Designing a minibinder against a Helicobacter pylori DUF874 family protein

The target was a DUF874 family protein from Helicobacter pylori, possibly a single domain of it: SLLLAACSAGDTDKQIELEQEKQKTEQEQQKAEQERQKANKSGIELEQERQKTEQERRKTNKSEIELANSQIKVEQEQQKTEQEKQKTINTQKDF

The starting binder was: HIILHIIIVLIPIIRIFLRQIRKIRKFKRQIRQYIREAEEEKENGEGDEEKIEKQLKRLRKNKKFLKKQRKKLLKRLRRAHKRLRIYIYIYANQ

Co-folded model of the target and the binder:
């Protein structure tokens, strides 16, 4: 009777210890998953900001091309106007 | 380190915006000079008036285009500067 009670108490204590270890393992797995999810989310957001920054740099190339095209167009039109002026001067010079 | 990369790329982007704004200012001065010369030729009765009016129309159109481009660049510059300050703050506090 006393020996059976002592054996039962020892088995119960061992079962409690095993359950506590199982809970600790599950808690550590949940913590690891939460930290992995937190790290992945932060990394995704930063990579999106990196891509946004690179896209902005590519847009500067478009702006540079648009400015260059406008400048070329104006200079070509002014050169054409100057050439027409020179033709008129040369015609008048024939006397 | 992604944050540092973002900062390193934003700095030259801001420099490019400032350079493009300076180019617009210089080009606007040149267009104004062309407009003055063409208006003077028209006032003095020099050359073909119809050709001069076409030239003025094109020059004024380009001036308007540059005004629009300056506004766009200033908006983008302000946003890039704000982003740079935010990322420098984040980087400094890690």
């Amino acid at each position: 009777s006393l020996l059976l009670a002592a054996c039962s108490a020892g088995d119960t204590d061992k079962q409690i210890e095993l359950e506590q270890e199982k809970q600790k393992t599950e808690q550590e797995q949940q913590k690891a998953e939460q930290e992995r999810q937190k790290a992945n989310k932060s990394g995704i957001e930063l990579e999106q900001e990196r891509q946004k920054t690179e896209q902005e740099r590519r847009k500067t190339n478009k702006s540079e091309i648009e400015l260059a095209n406008s400048q070329i167009k104006v200079e070509q039109e002014q050169q054409k106007t100057e050439q027409e002026k020179q033709k008129t001067i040369n015609t008048q010079k024939d006397f | 380190h992604i944050i540092l990369h973002i900062i390193i790329v934003l700095i030259p982007i801001i420099r490019i915006f400032l350079r493009q704004i300076r180019k617009i200012r210089k080009f606007k001065r040149q267009i104004r000079q062309y407009i003055r010369e063409a208006e003077e030729e028209k006032e003095n009765g020099e050359g073909d008036e119809e050709k001069i009016e076409k030239q003025l129309k094109r020059l004024r159109k380009n001036k308007k285009f540059l005004k629009k481009q300056r506004k766009k660049l200033l908006k983008r510059l302000r946003r890039a500067h704000k982003r740079l300050r935010i990322y420098i703050y984040i980087y400094a506090n890690q």

All the structures and outcomes described here were predicted by a model, and none was verified by experiment.

1. With Ile6 to Arg, Leu10 to Glu, Gln69 to Glu and Tyr87 to Trp, the binder's engagement with the target likely faded. Ile6 and Leu10, on its first helix, had rested against the target's Glu49, Arg50 and Thr53, while Tyr87, on its second, had hydrogen-bonded to Glu49. No reliable complex emerged, perhaps because charges displaced nonpolar packing.

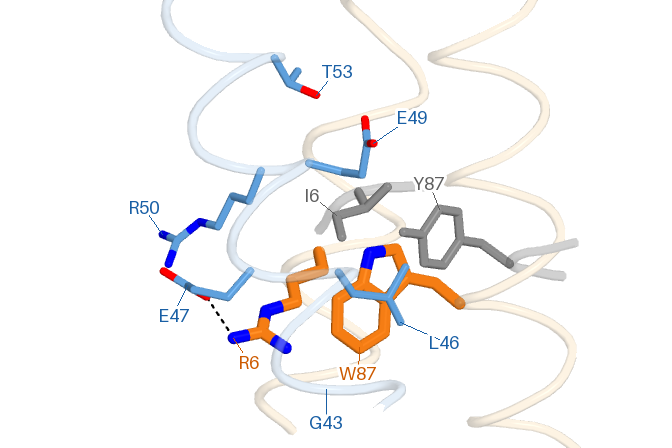
Ile6 to Arg and Tyr87 to Trp near target Glu49, Arg50 and Thr53, with old side chains gray, new ones orange and target residues blue. Each close-up shows one of several predicted models, with close polar atoms joined by dashes; the text counts only contacts that most of the models share.

2. Next came Ile2 to Arg and Phe27 to Tyr; binding dropped, per the model. Ile2 had touched the target's Leu46, and Phe27 its Ser70, Gln71 and Val74. Both replacements brought polar groups to nonpolar contacts, but the pose was too uncertain to blame either.

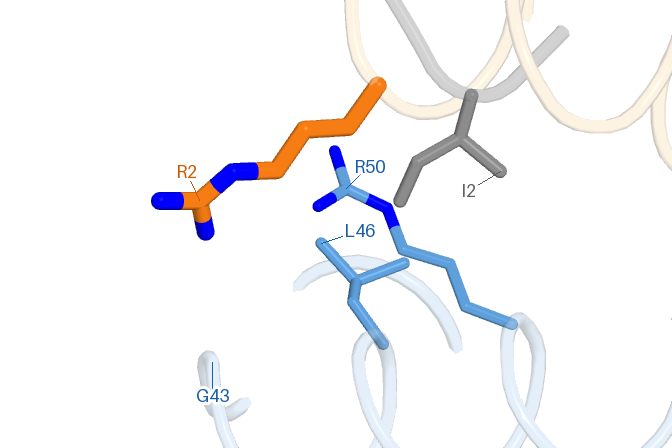
Ile2 to Arg beside target Leu46 and Arg50.

3. For Phe17 to Glu with Tyr34 to Phe, predicted binding worsened, and the model could not place the binder dependably. Phe17 had lain against target Glu56 and Thr60, where a glutamate might be repelled. Phe34 also lacked the hydroxyl that had bonded to target Glu75.

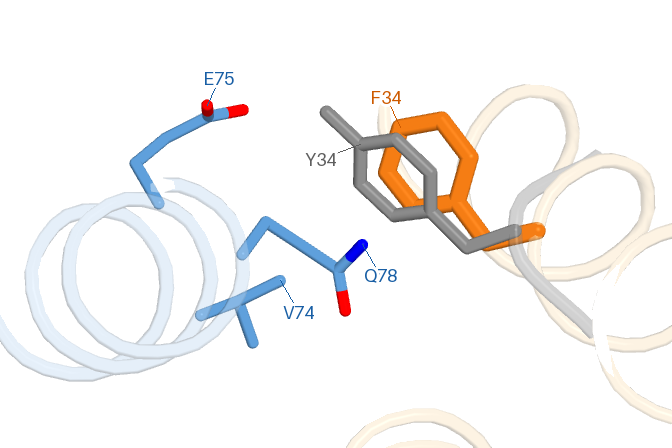
Tyr34 to Phe, laid onto the earlier pose, near target Val74, Glu75 and Gln78.

4. The binder was altered by Gln20 to Arg and Arg76 to Tyr, and its modelled grip loosened. Gln20 had hydrogen-bonded to the target's Thr60 backbone and Glu64, and Arg76 had formed a salt bridge with Glu56. What took their place was unclear, since no trustworthy pose was found.

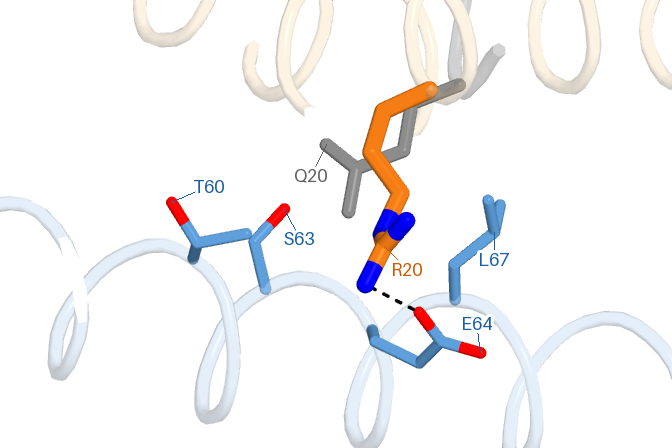
Gln20 to Arg among target Thr60, Ser63, Glu64 and Leu67.

5. With His5 to Asp and Asn62 to Leu, engagement likely intensified. Asp5 exchanged histidine's hydrogen bond to target Glu54 for a salt bridge with Arg50. Leu62 gave up a hydrogen bond to target Ser70 and packed against Ser70 and Lys73, whose long stem can accommodate a nonpolar neighbour. Either replacement might have helped, and both entered the best design so far.

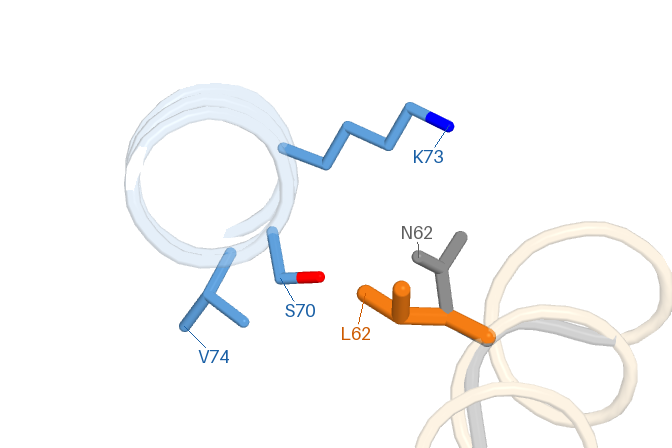
Asn62 to Leu, with the old binder laid onto the new pose, near target Ser70, Lys73 and Val74.

6. Ile16 to Arg and Arg76 to Asn followed; binding rose, per the model. Ile16 had simply leaned on target Thr60. Arg16, long and positively charged, kept that contact, hydrogen-bonded to Thr60 and Asn61, and formed a salt bridge with Glu64. That plausibly outweighed the bridge to target Glu56 that Asn76 surrendered. Both were carried forward.

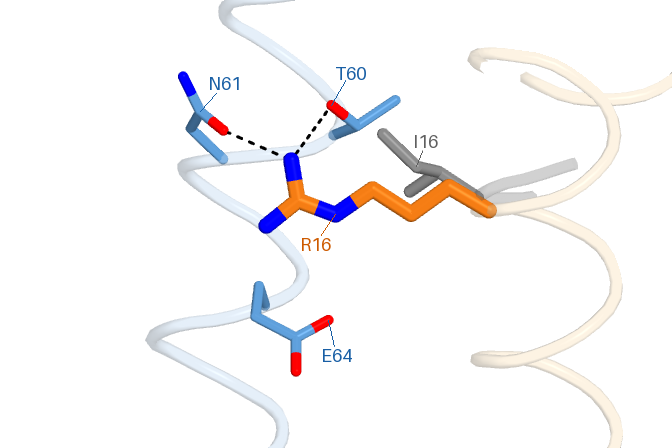
Ile16 to Arg facing target Thr60, Asn61 and Glu64.

7. For Phe27 to Leu with Lys51 to Ala, predicted binding held about level. The smaller Leu27 still reached target Gln71 and Val74, though not Leu67 or Ser70. Ala51 lost an attraction to target Glu84 but also a repulsion from Lys87, which may have cancelled out. Neither was kept.

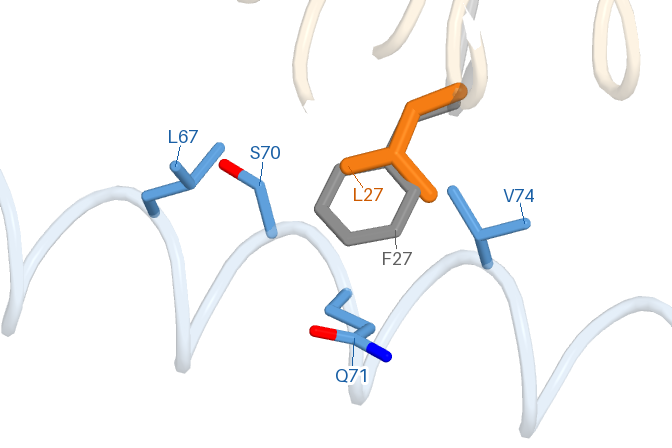
Phe27 to Leu against target Leu67, Ser70, Gln71 and Val74.

8. The binder received Arg16 to Tyr and Gln30 to Gly, and its modelled grip loosened sharply, with no convincing pose. Tyrosine could not reproduce the salt bridge to target Glu64. Gln30 had only grazed target Val74, but glycine might have destabilized the first helix.

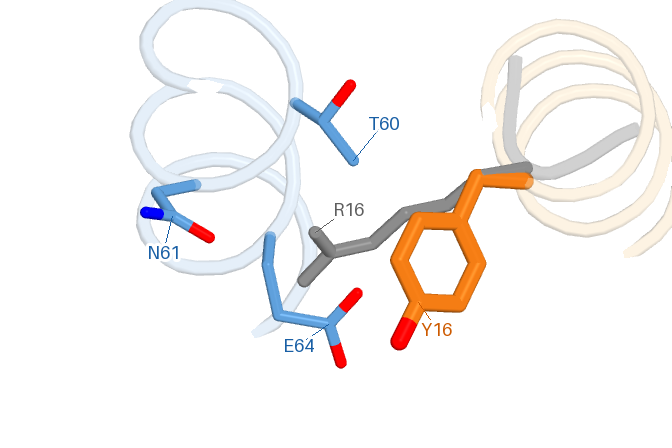
Arg16 to Tyr near target Thr60, Asn61 and Glu64.

9. With Ile3 to Lys, Arg16 to Gln, Phe17 to Thr and Asn76 to His, engagement likely faded a great deal. Lys3 left target Leu46, Gln16 retained only packing on Thr60, and Thr17 scarcely reached Thr60, where the phenylalanine ring had also covered Lys59. His76 gained a hydrogen bond to target Thr60, apparently too little to compensate.

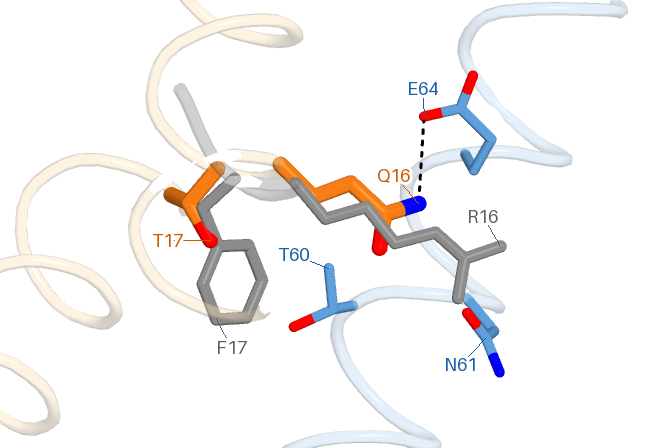
Arg16 to Gln and Phe17 to Thr, with the old binder laid onto the new pose, near target Thr60, Asn61 and Glu64.

10. The next design combined Phe17 to Met, Gln20 to Leu, Gln69 to Asn and Leu73 to Phe; binding dropped steeply, per the model. Leucine could not supply Gln20's hydrogen bonds to target Thr60, Ser63 and Glu64, and methionine lacked Phe17's flat ring. Without a credible pose, these remained only possible causes.

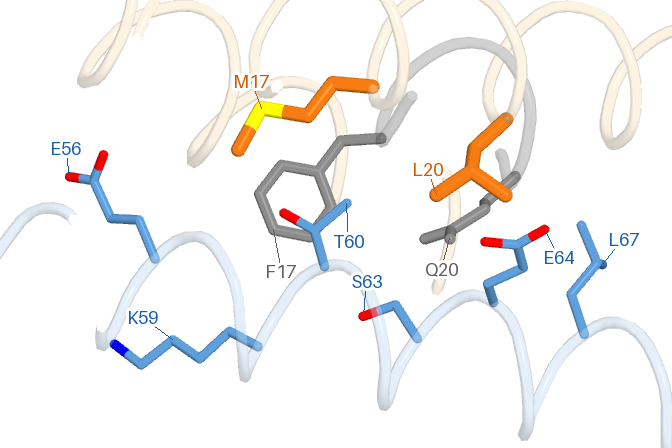
Gln20 to Leu and Phe17 to Met near target Lys59, Thr60, Ser63 and Glu64.

11. For Ile2 to Pro with Tyr34 to Asn, predicted binding improved. Pro2 stayed against target Leu46, and proline is often comfortable at the start of a helix. Asn34 only brushed target Gln78, on which tyrosine had packed, while the binder's Phe65 settled against target Ser70 and Lys73. The contacts did not clearly explain the gain. Both replacements were retained.

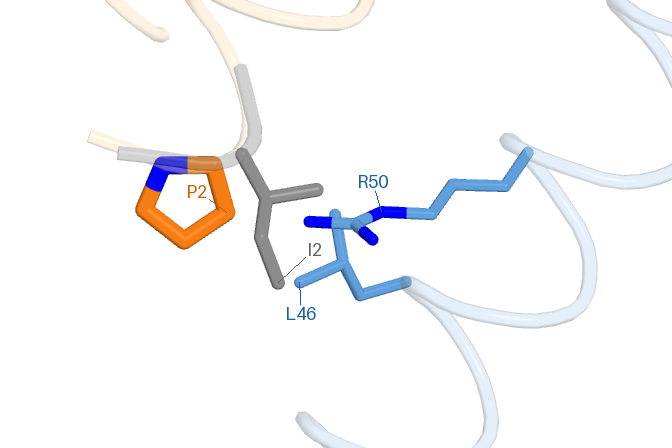
Ile2 to Pro beside target Leu46 and Arg50.

12. The binder was changed by Ile13 to Leu, Gln30 to Glu, Arg58 to Tyr and Arg79 to Pro, and its modelled grip loosened greatly. Ile13 had nestled among target Glu56, Arg57 and Thr60, and the arginines had formed salt bridges with Glu77 and Glu56. Removing those charges, or placing proline within the second helix, could explain why no firm pose appeared.

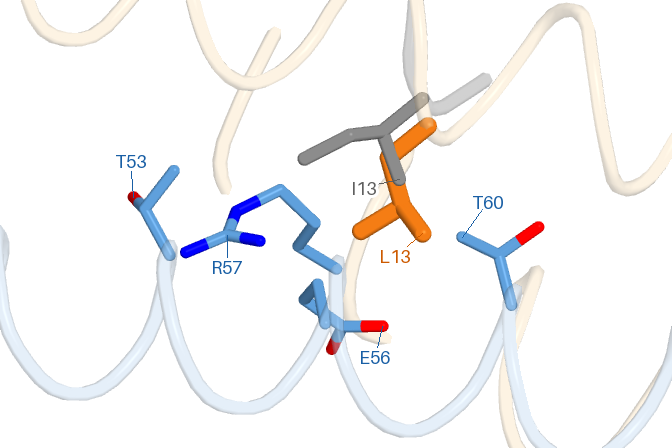
Ile13 to Leu, laid onto the earlier pose, among target Thr53, Glu56, Arg57 and Thr60.

13. With Ile24 to Val, Ala38 to Leu, Gln69 to Ile and Tyr87 to Phe, engagement likely intensified. Val24 drew back from target Leu67 as Ile69 moved onto it, and Leu38 reached Thr81, which alanine had not steadily touched. Phe87 still packed on target Glu49, without tyrosine's hydrogen bond. Added nonpolar contact may have been responsible, and the whole set entered the best design so far.

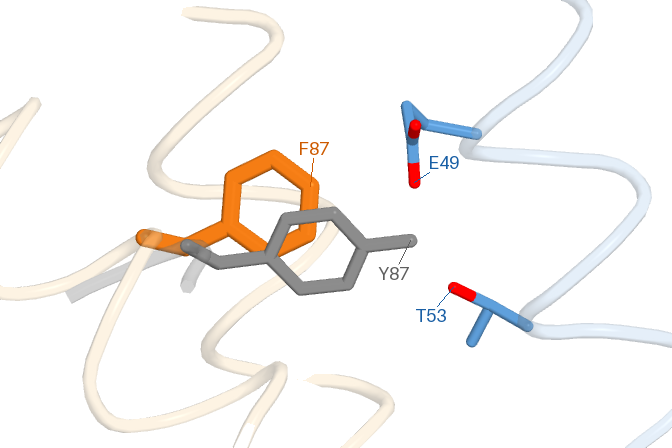
Tyr87 to Phe near target Glu49 and Thr53.

14. Val9 to Glu and Glu37 to Gln came next; binding held roughly steady, per the model. Glu9 traded packing on target Thr53 for a salt bridge with Arg57. Gln37 touched target Thr81, shedding both a repulsion from Glu82 and a salt bridge with Lys85. These exchanges seemed to balance, and neither was adopted.

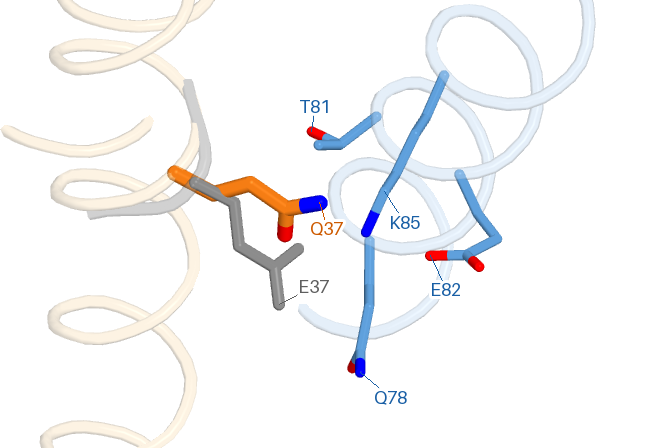
Glu37 to Gln near target Thr81, Glu82 and Lys85.

15. For Asp48 to Glu with Phe65 to Leu, predicted binding stayed about the same. Glu48, in the binder's loop, made a backbone hydrogen bond to target Glu84, which aspartate had hardly touched. Leu65 lost the ring's packing on target Glu66 and merely skimmed Ser70. The best design so far was unchanged.

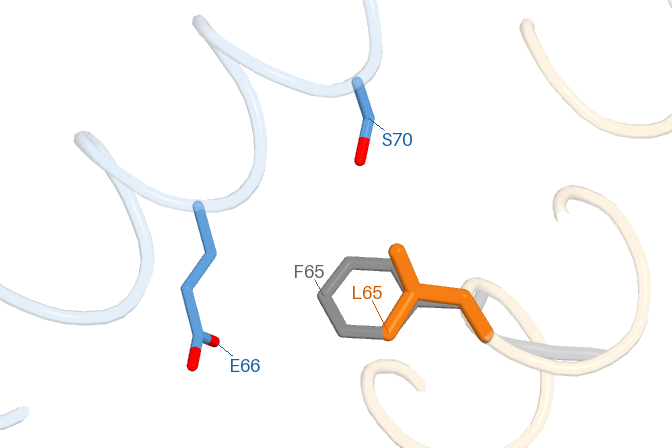
Phe65 to Leu near target Glu66 and Ser70.

16. The binder was altered by Lys51 to Ala and Leu62 to Arg, and its modelled grip loosened markedly. Ala51 escaped the like charge of target Lys87 and had been tolerated in design 7, so suspicion fell on Arg62. It gained a salt bridge with target Glu77 but abandoned Ser70 and Val74, and the binder's Asn34 and Gln55 lost hydrogen bonds to Glu77. A new charge pair apparently could not repay that disruption.

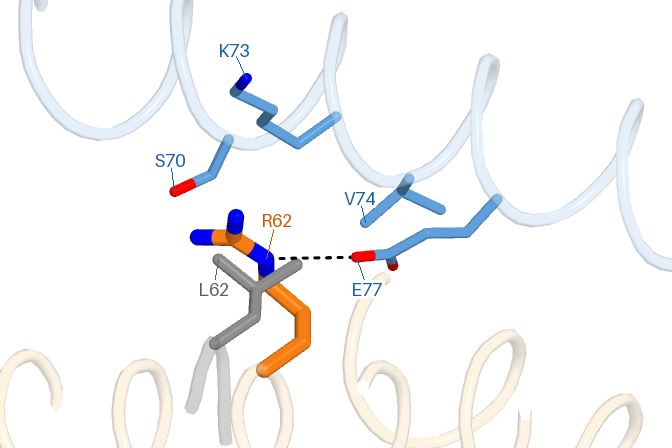
Leu62 to Arg among target Ser70, Lys73, Val74 and Glu77.

17. With Leu38 to Arg, Leu62 to Asn, Phe65 to His and Ala80 to Asn, engagement likely faded. Arg38, Asn62 and Asn80 hydrogen-bonded to target Thr81, Ser70 and Glu56, respectively. However, Arg38 sat near the like charge of target Lys85, Asn62 lost leucine's packing on Lys73 and Val74, and His65 made no lasting contact. The lost packing may have mattered more than the new bonds, and none of these replacements was kept.

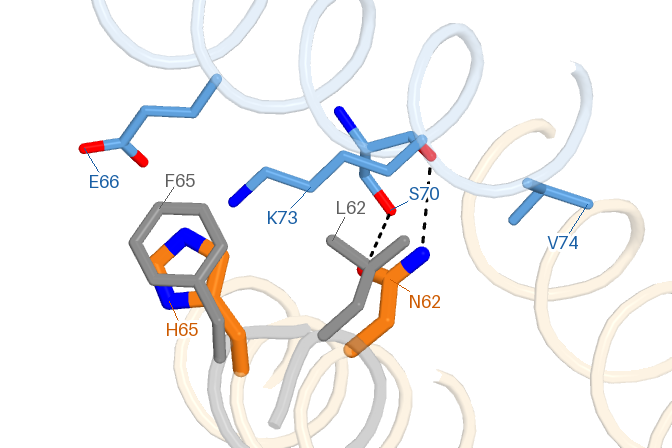
Leu62 to Asn and Phe65 to His near target Glu66, Ser70, Lys73 and Val74.

The best design overall was design 13, which carried the replacements from designs 5, 6 and 11 as well as its own. It had a confidently modelled interface and was predicted to bind far better than the starting binder: HPILDIIIVLIPIIRRFLRQIRKVRKFKRQIRQNIRELEEEKENGEGDEEKIEKQLKRLRKLKKFLKKIRKKLLKNLRRAHKRLRIFIYIYANQ

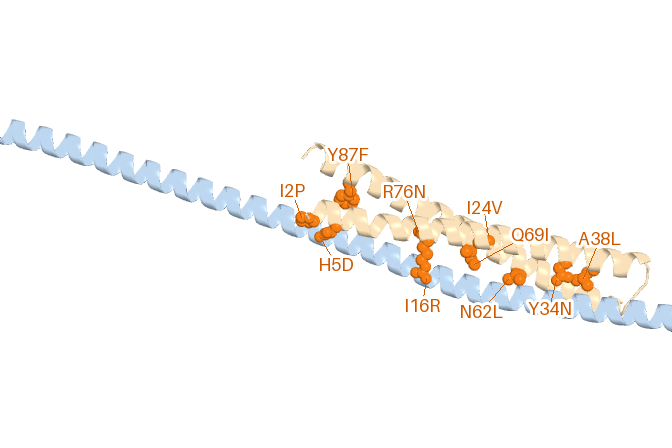
The final complex, with the target pale blue, the binder pale orange and side chains that differ from the start as orange spheres.

What the predictions favored was a pair of helices lying along the target's helical surface from Leu46 to Gln92, although replacements always came in groups, so individual preferences remained inferences. At the centre, they favored the binder's Arg16 and Gln20 for polar bonds around target Thr60 and Glu64, flanked by Ile13 and Phe17 for packing. The binder's Arg58, Arg79 and Arg83 matched the target's acidic Glu77, Glu56 and Glu49.

Elsewhere the predictions favored nonpolar side chains on the binder: Leu62 and either Phe or Leu at position 27 around target Val74, Ile69 on Leu67, Leu38 on Thr81, Phe87 on Glu49 and Pro2 on Leu46. Positions 9, 37, 48 and 51 appeared more forgiving. The predictions argued against replacing Arg16, Phe17 or Gln20, against glycine or proline in mid-helix, and against giving up the packing at position 62 for a hydrogen bond or salt bridge, even on so highly charged a target.